Nanobody variants against a bacterial sensory transduction regulator

The target was a bacterial sensory transduction regulator, possibly a single domain of the full protein. Its binding site lay mostly on beta strands and mixed hydrophobic side chains with polar and charged ones.

Target sequence: MKYIILFAALLITNLSFSQNMSNDKLDTIFKTVSDTIQGENGRWQFVINDIPIICVTDVNHNRMRIISPIIEYSKLDEEMKTNALVANFHTALDVKYAISENLLWSVFIHPLKELTEKQVADAVKQVYLAHVNFGTTYSSTPLVFPGSNKNIEEKDEPKKTTFKTHKA

Starting nanobody (VHH): DVQLVESGGGLVQAGGSLRLSCAASGFTFIVHNMYWGRQAPGKGREWVSGITGFFGDTAYASSVKGRFTISRDNAKNTLYLQMNNLKPEDTALYYCAKTVLRRPGRFYWGQGTQVTVSS

Folding the sequences together gives this model.
């Protein structure tokens, strides 16, 4: 009885690990969505449509970050700071605008193992869009108001090709 | 516009130390790999050291490993080269360089700073 319970607990642990998000799965995802990429094993820097994105993992503490540097802190006026804080509640969704190293960043922070591949791809997209939309909509989504701007191609075309095939 | 401005060169006796600086502007410094190169009189330009962007991983030419230390201050957009135990063969014009993010193998070079090591 004691050894059957221990053996069953070992099987459950193994199944949990096989479903977990990992550095190997992240490497495949980032190579798929990026134009160029460098790094491995929890330390990646890649580019999507001229936007640099960084991913850092800490397997031992079950943490991960997907971040993108936007603009120097000294170039932020008070309206931009206020809009970023408002966006963190409303339009930035799962990402946030935050300050570090004299820069404003688009930031996603999450436990690593609980993420699905779909959630990671979505997080990369949100970090990217929040960066691109800083100074305009402050949004991590591709919202467009068709009636107010007839230049639809520019709003849709770059966003449709945001996650190109992995070729630079 | 991209600018890389080196400073800290000078005349130093063999065994001495110098610290070079490179002030960077016009690009997002933290995500660019940065390098030091040098050119001695009558010779081609050679790589000295490199440092990756956000993660800061370093590499060195065998001739300077253990004597030179590359570092970066991403908050100040500044690259450094600490040069210890300098030798006469280290005499060169030292250049700061950055990669072009979309064109690997392409570099922007600074104007350089002269280092002269007397015997």

Numbering runs sequentially along each chain and follows no antibody scheme. All structures and effects on binding were computed from a modelled interface, and none was measured.

In the starting binder, CDR1 lay against target P52, P69 and W105, CDR2 covered target I54, V56 and I67, and CDR3 reached target V47 and D50. Each design was made from the template, meaning the best-ranked sequence up to that point.

V31I, in CDR1, was predicted to bind worse than the start. Binder V31 had made a backbone hydrogen bond to target Q45 and nestled among Q45, P52 and P69. The variant could not be placed reliably, so crowding by isoleucine's extra carbon is only a possible explanation.

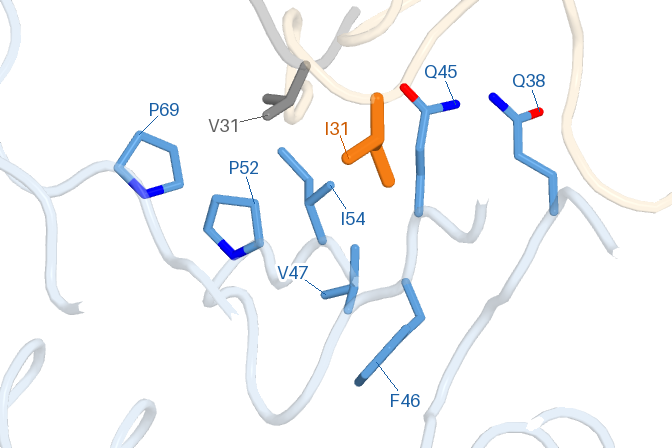
V31I near target Q45, P52 and P69, with the old side chain in gray, the new one in orange and target residues in blue. Throughout, dashed lines are the polar contacts of just the one model drawn; some don't hold up in repeat predictions, and the text doesn't count them.

G53L+F54V, in CDR2, ranked worse. Binder G53 had just grazed target Q45, while F54 made a backbone hydrogen bond to Q45 and lay against target I54, I67 and W105. The binding mode became uncertain. Added bulk at 53 or loss of the ring at 54 could each have been responsible.

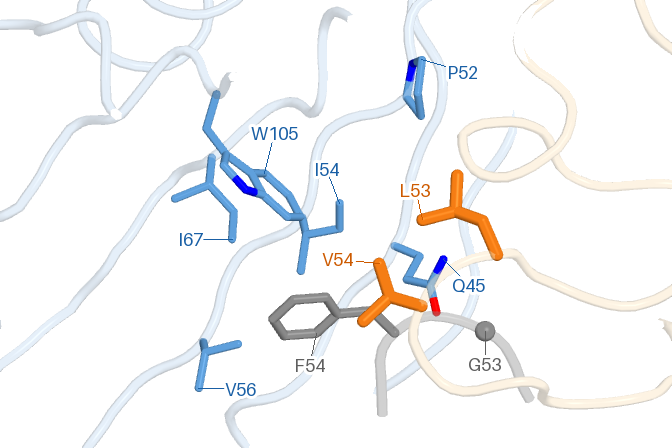
G53L+F54V with target Q45, I54, I67 and W105.

With I30S, computed binding went down sharply. In CDR1, I30 had rested against target P69 and W105, and no dependable complex emerged with serine. A small polar side chain was probably a poor partner for those two rings.

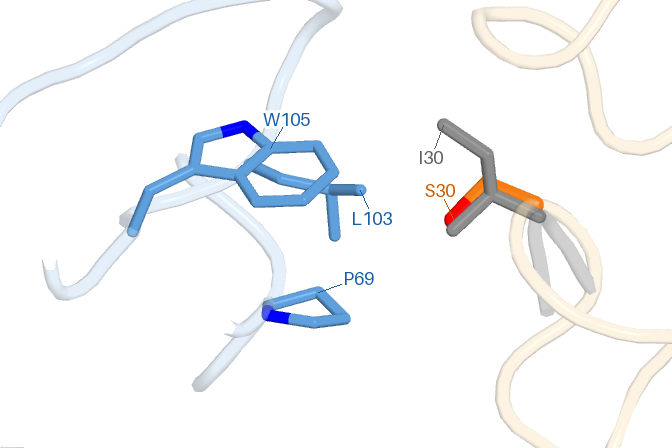
I30S laid onto the template's pose, beside target P69, L103 and W105.

G53Q+D57Q was predicted to be very harmful. It enlarged the CDR2 glycine beside target Q45 and removed the charge with which binder D57 had formed a salt bridge to target R43. The variant had no trustworthy placement, and the two effects could not be separated.

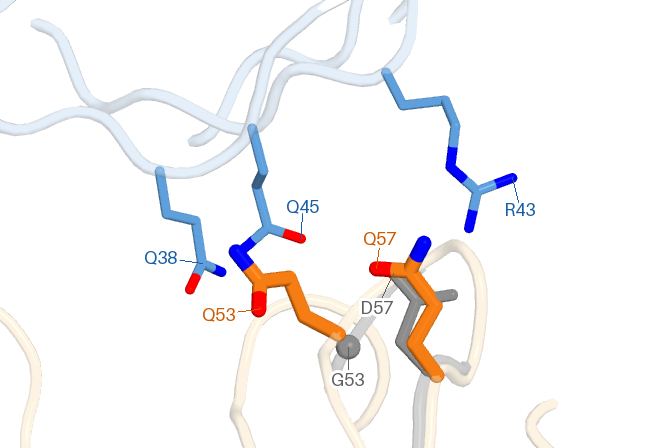
G53Q+D57Q overlaid on the template's pose, with target Q38, R43 and Q45.

F54P ranked far worse, and its position on the target was unresolved. Proline removed the aromatic ring that had met target I54, I67 and W105. It also restricts the backbone and lacks an amide hydrogen, which may have disturbed CDR2's hydrogen bond to target Q45.

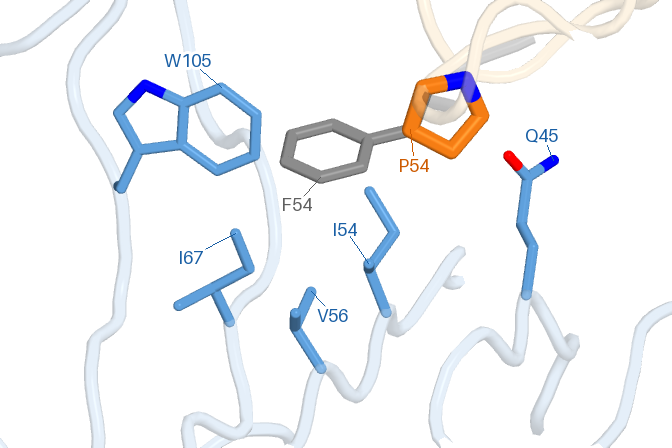
F54P laid onto the template's pose, among target Q45, I54, I67 and W105.

F54Y was predicted to boost binding greatly and became the template. Tyrosine kept the backbone hydrogen bond to target Q45 and the contacts with I54, I67 and W105. Its ring appeared to suit that hydrophobic patch, but the unchanged contacts did not explain the advantage of its hydroxyl.

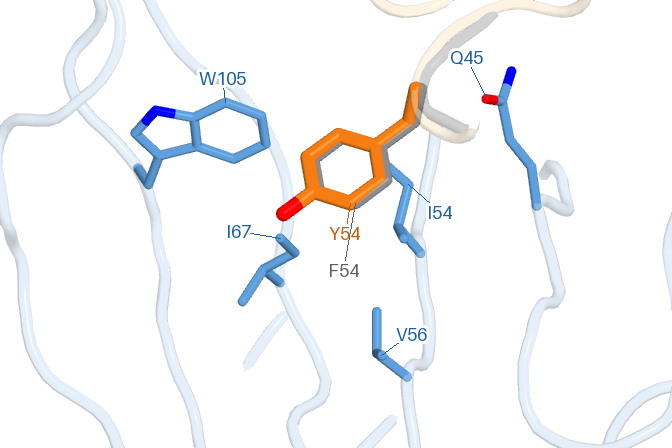
F54Y with target Q45, I54, I67 and W105.

Computed binding went up with T99E+R106L, and both CDR3 mutations were carried forward. Neither position held a steady target contact before or after. Elsewhere, binder L101 gained contact with target P52 and binder P104 with target T36, while binder I30 lost target P69. The pair may have acted indirectly by changing how CDR3 sat, though neither mutation could be credited alone.

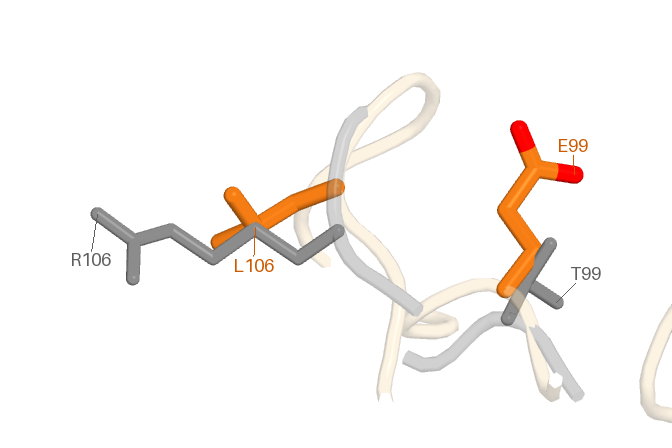
T99E+R106L, with no target residue close enough to be drawn.

Y54F+F55W was predicted to bind much worse than this new template. Position 54 kept its contacts. Binder W55 touched target R43, W44, I54 and V56 as F55 had, and added a hydrogen bond to the W44 backbone, so the contacts did not account for the drop. Undoing the favorable tyrosine could have been enough, which left tryptophan's own effect unknown.

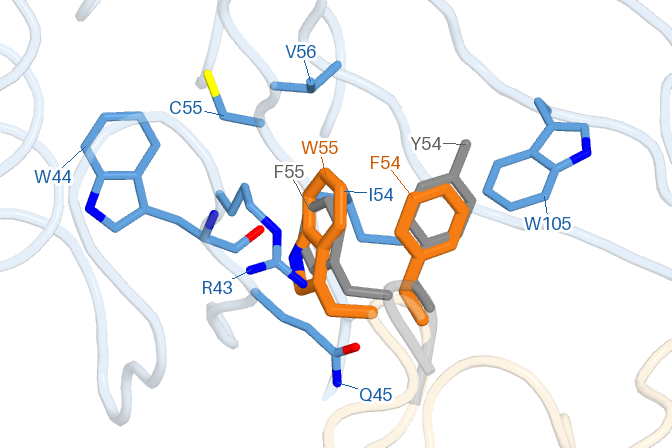
Y54F+F55W with target R43, W44, I54, V56 and W105.

V31Y+D57Q ranked far below the template and gave no reliable binding mode. A large ring replaced the binder valine lodged among target Q45, P52 and P69, and glutamine gave up the charge that paired with target R43. Crowding, the missing salt bridge or both may have mattered.

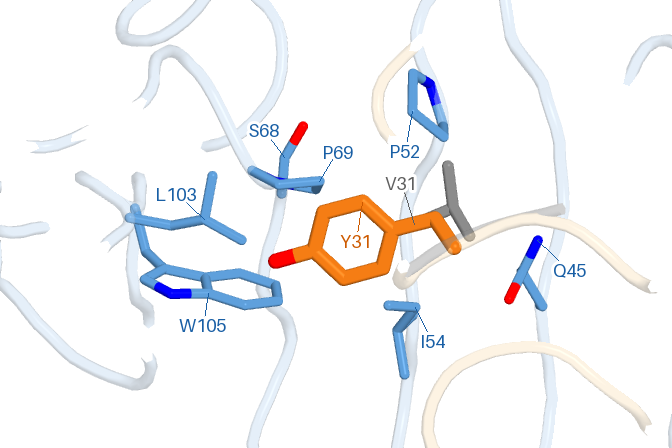
V31Y overlaid on the template's pose, near target Q45, P52, P69 and W105.

L101F, in CDR3, was predicted to diminish binding. Leucine had contacted target V47 and P52, whereas phenylalanine met V47 and D50. The binder shifted, its I30 regaining target P69 and its P104 losing target T36. The larger, flatter side chain probably fitted less well between the target's valine and proline.

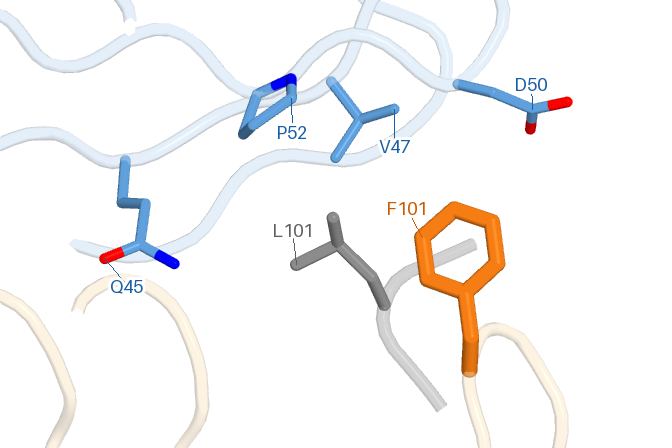
L101F beside target V47, D50 and P52.

With N33E in CDR1, computed binding went down. Asparagine had formed a hydrogen bond to target Q38, but glutamate found no steady partner. In the altered pose, binder T28 and V31 left target P69 and binder L101 left target P52, while T28 gained P52 and I30 gained both prolines. The longer, charged side chain seemed a poorer match for target Q38.

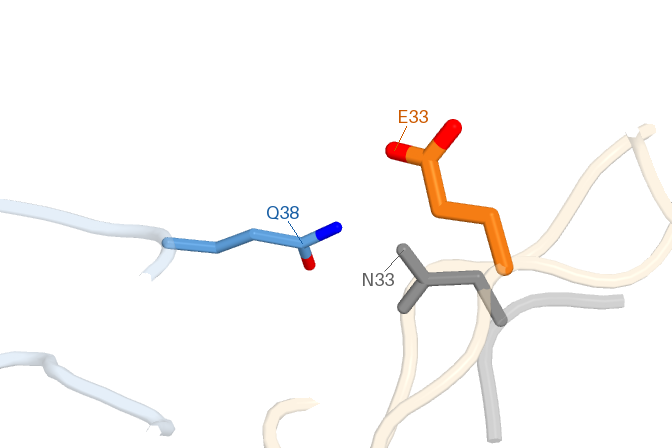
N33E next to target Q38.

V31I, now on the template carrying F54Y+T99E+R106L, was predicted to bind far worse. Binder I31 made backbone hydrogen bonds to target Q38 as well as Q45, and exchanged target P69 for V47. The binder moved, rearranging its T28 and I30 around the target prolines, taking L101 off target P52 and breaking the salt bridge from R102 to target D50. Both isoleucine results suggested that even a little extra bulk here displaced the binder.

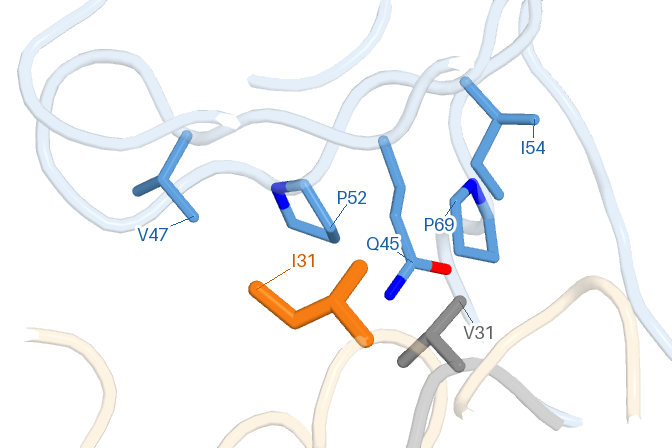
V31I with target Q45, V47, P52 and P69.

F55S was predicted to be strongly harmful. The CDR2 phenylalanine had spanned target R43, W44, I54 and V56, and the serine variant could not be positioned with confidence. Serine was presumably too small and polar to cover that surface.

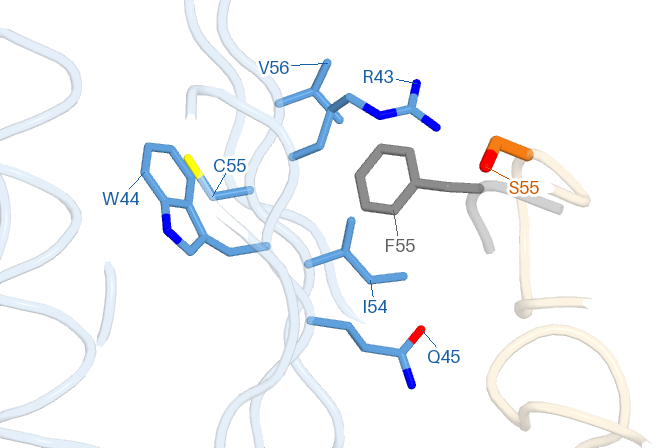
F55S laid onto the template's pose, facing target R43, W44, I54 and V56.

P104N, in CDR3, ranked worse. Proline had leaned against target T36, while asparagine only brushed target T165 in a shifted pose that also separated binder L101 from target P52. Proline's rigidity may have helped hold the loop against the site.

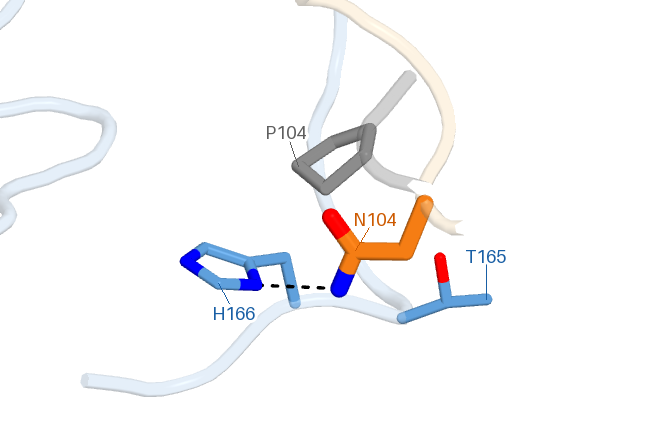
P104N near target T165 and H166, with the old binder laid onto the new pose.

For T28D+Y54F, computed binding went down steeply, and the complex was poorly defined. Aspartate put a charge where binder T28 had touched the nonpolar target P69, and position 54 lost its hydroxyl. Given the earlier advantage of tyrosine, the loss could not be assigned to aspartate.

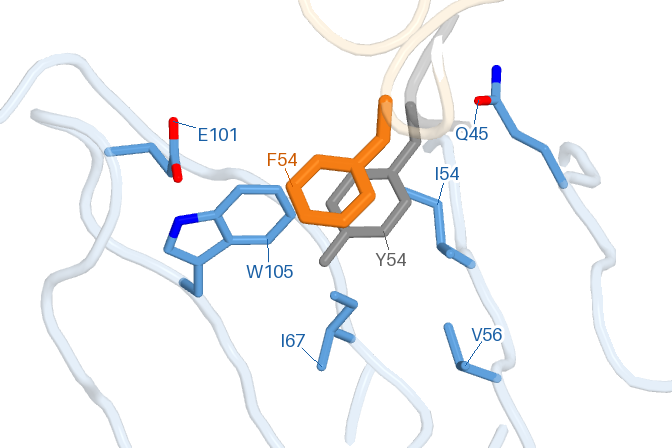
Y54F overlaid on the template's pose, with target Q45, I54, I67, E101 and W105.

T28I, in CDR1, was predicted to bind better and was kept. Isoleucine retained threonine's contact with target P69 and also reached target L103. The larger nonpolar side chain probably covered more of this hydrophobic part of the site.

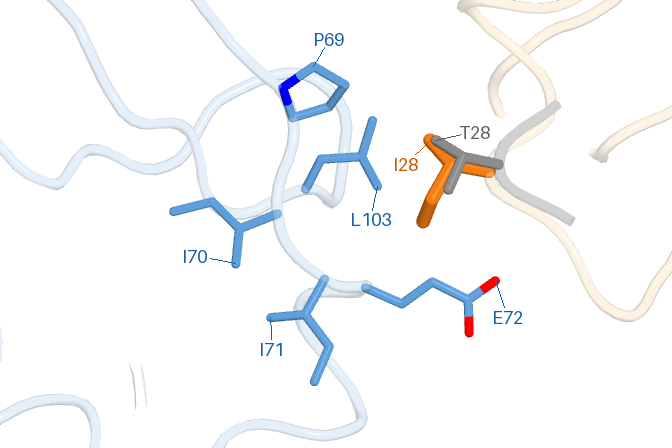
T28I beside target P69, I71, E72 and L103.

The best design overall was T28I+F54Y+T99E+R106L. It ranked far better than the start, and its interface was modelled with confidence.

Final sequence: DVQLVESGGGLVQAGGSLRLSCAASGFIFIVHNMYWGRQAPGKGREWVSGITGYFGDTAYASSVKGRFTISRDNAKNTLYLQMNNLKPEDTALYYCAKEVLRRPGLFYWGQGTQVTVSS

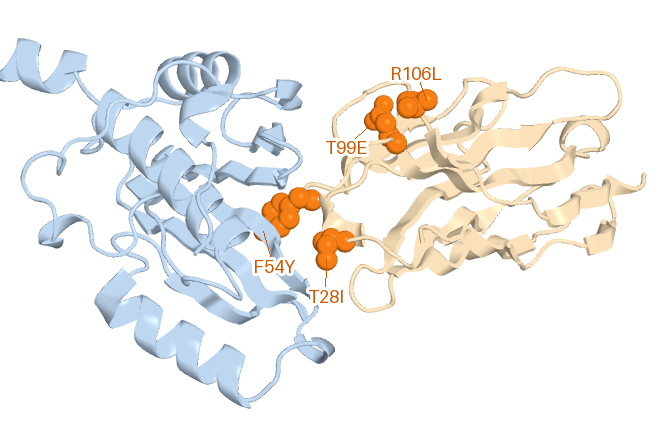
The whole final complex, with the target in pale blue, the binder in pale orange and the side chains that differ from the start as orange spheres.

The predictions favor a binder whose CDR2 presents aromatic rings to the target's strands: tyrosine at 54 over target I54, I67 and W105, and phenylalanine at 55 over target R43, W44, I54 and V56. In CDR1 they favor isoleucine at 28 for target P69 and L103, isoleucine at 30 for target W105, a compact valine at 31, and asparagine at 33 for target Q38. Binder positions 31 and 54 also supply backbone hydrogen bonds to target Q45.

In CDR3, the preferred arrangement has L101 on target P52, R102 paired with target D50 and P104 on target T36, with E99 and L106 retained together. Binder G53 and the salt bridge from D57 to target R43 are reasonable to keep, although those positions were changed only in combinations. The predictions argue against serine at 30 or 55, proline or a return to phenylalanine at 54, added bulk at 31 or 101, glutamate at 33 and asparagine at 104.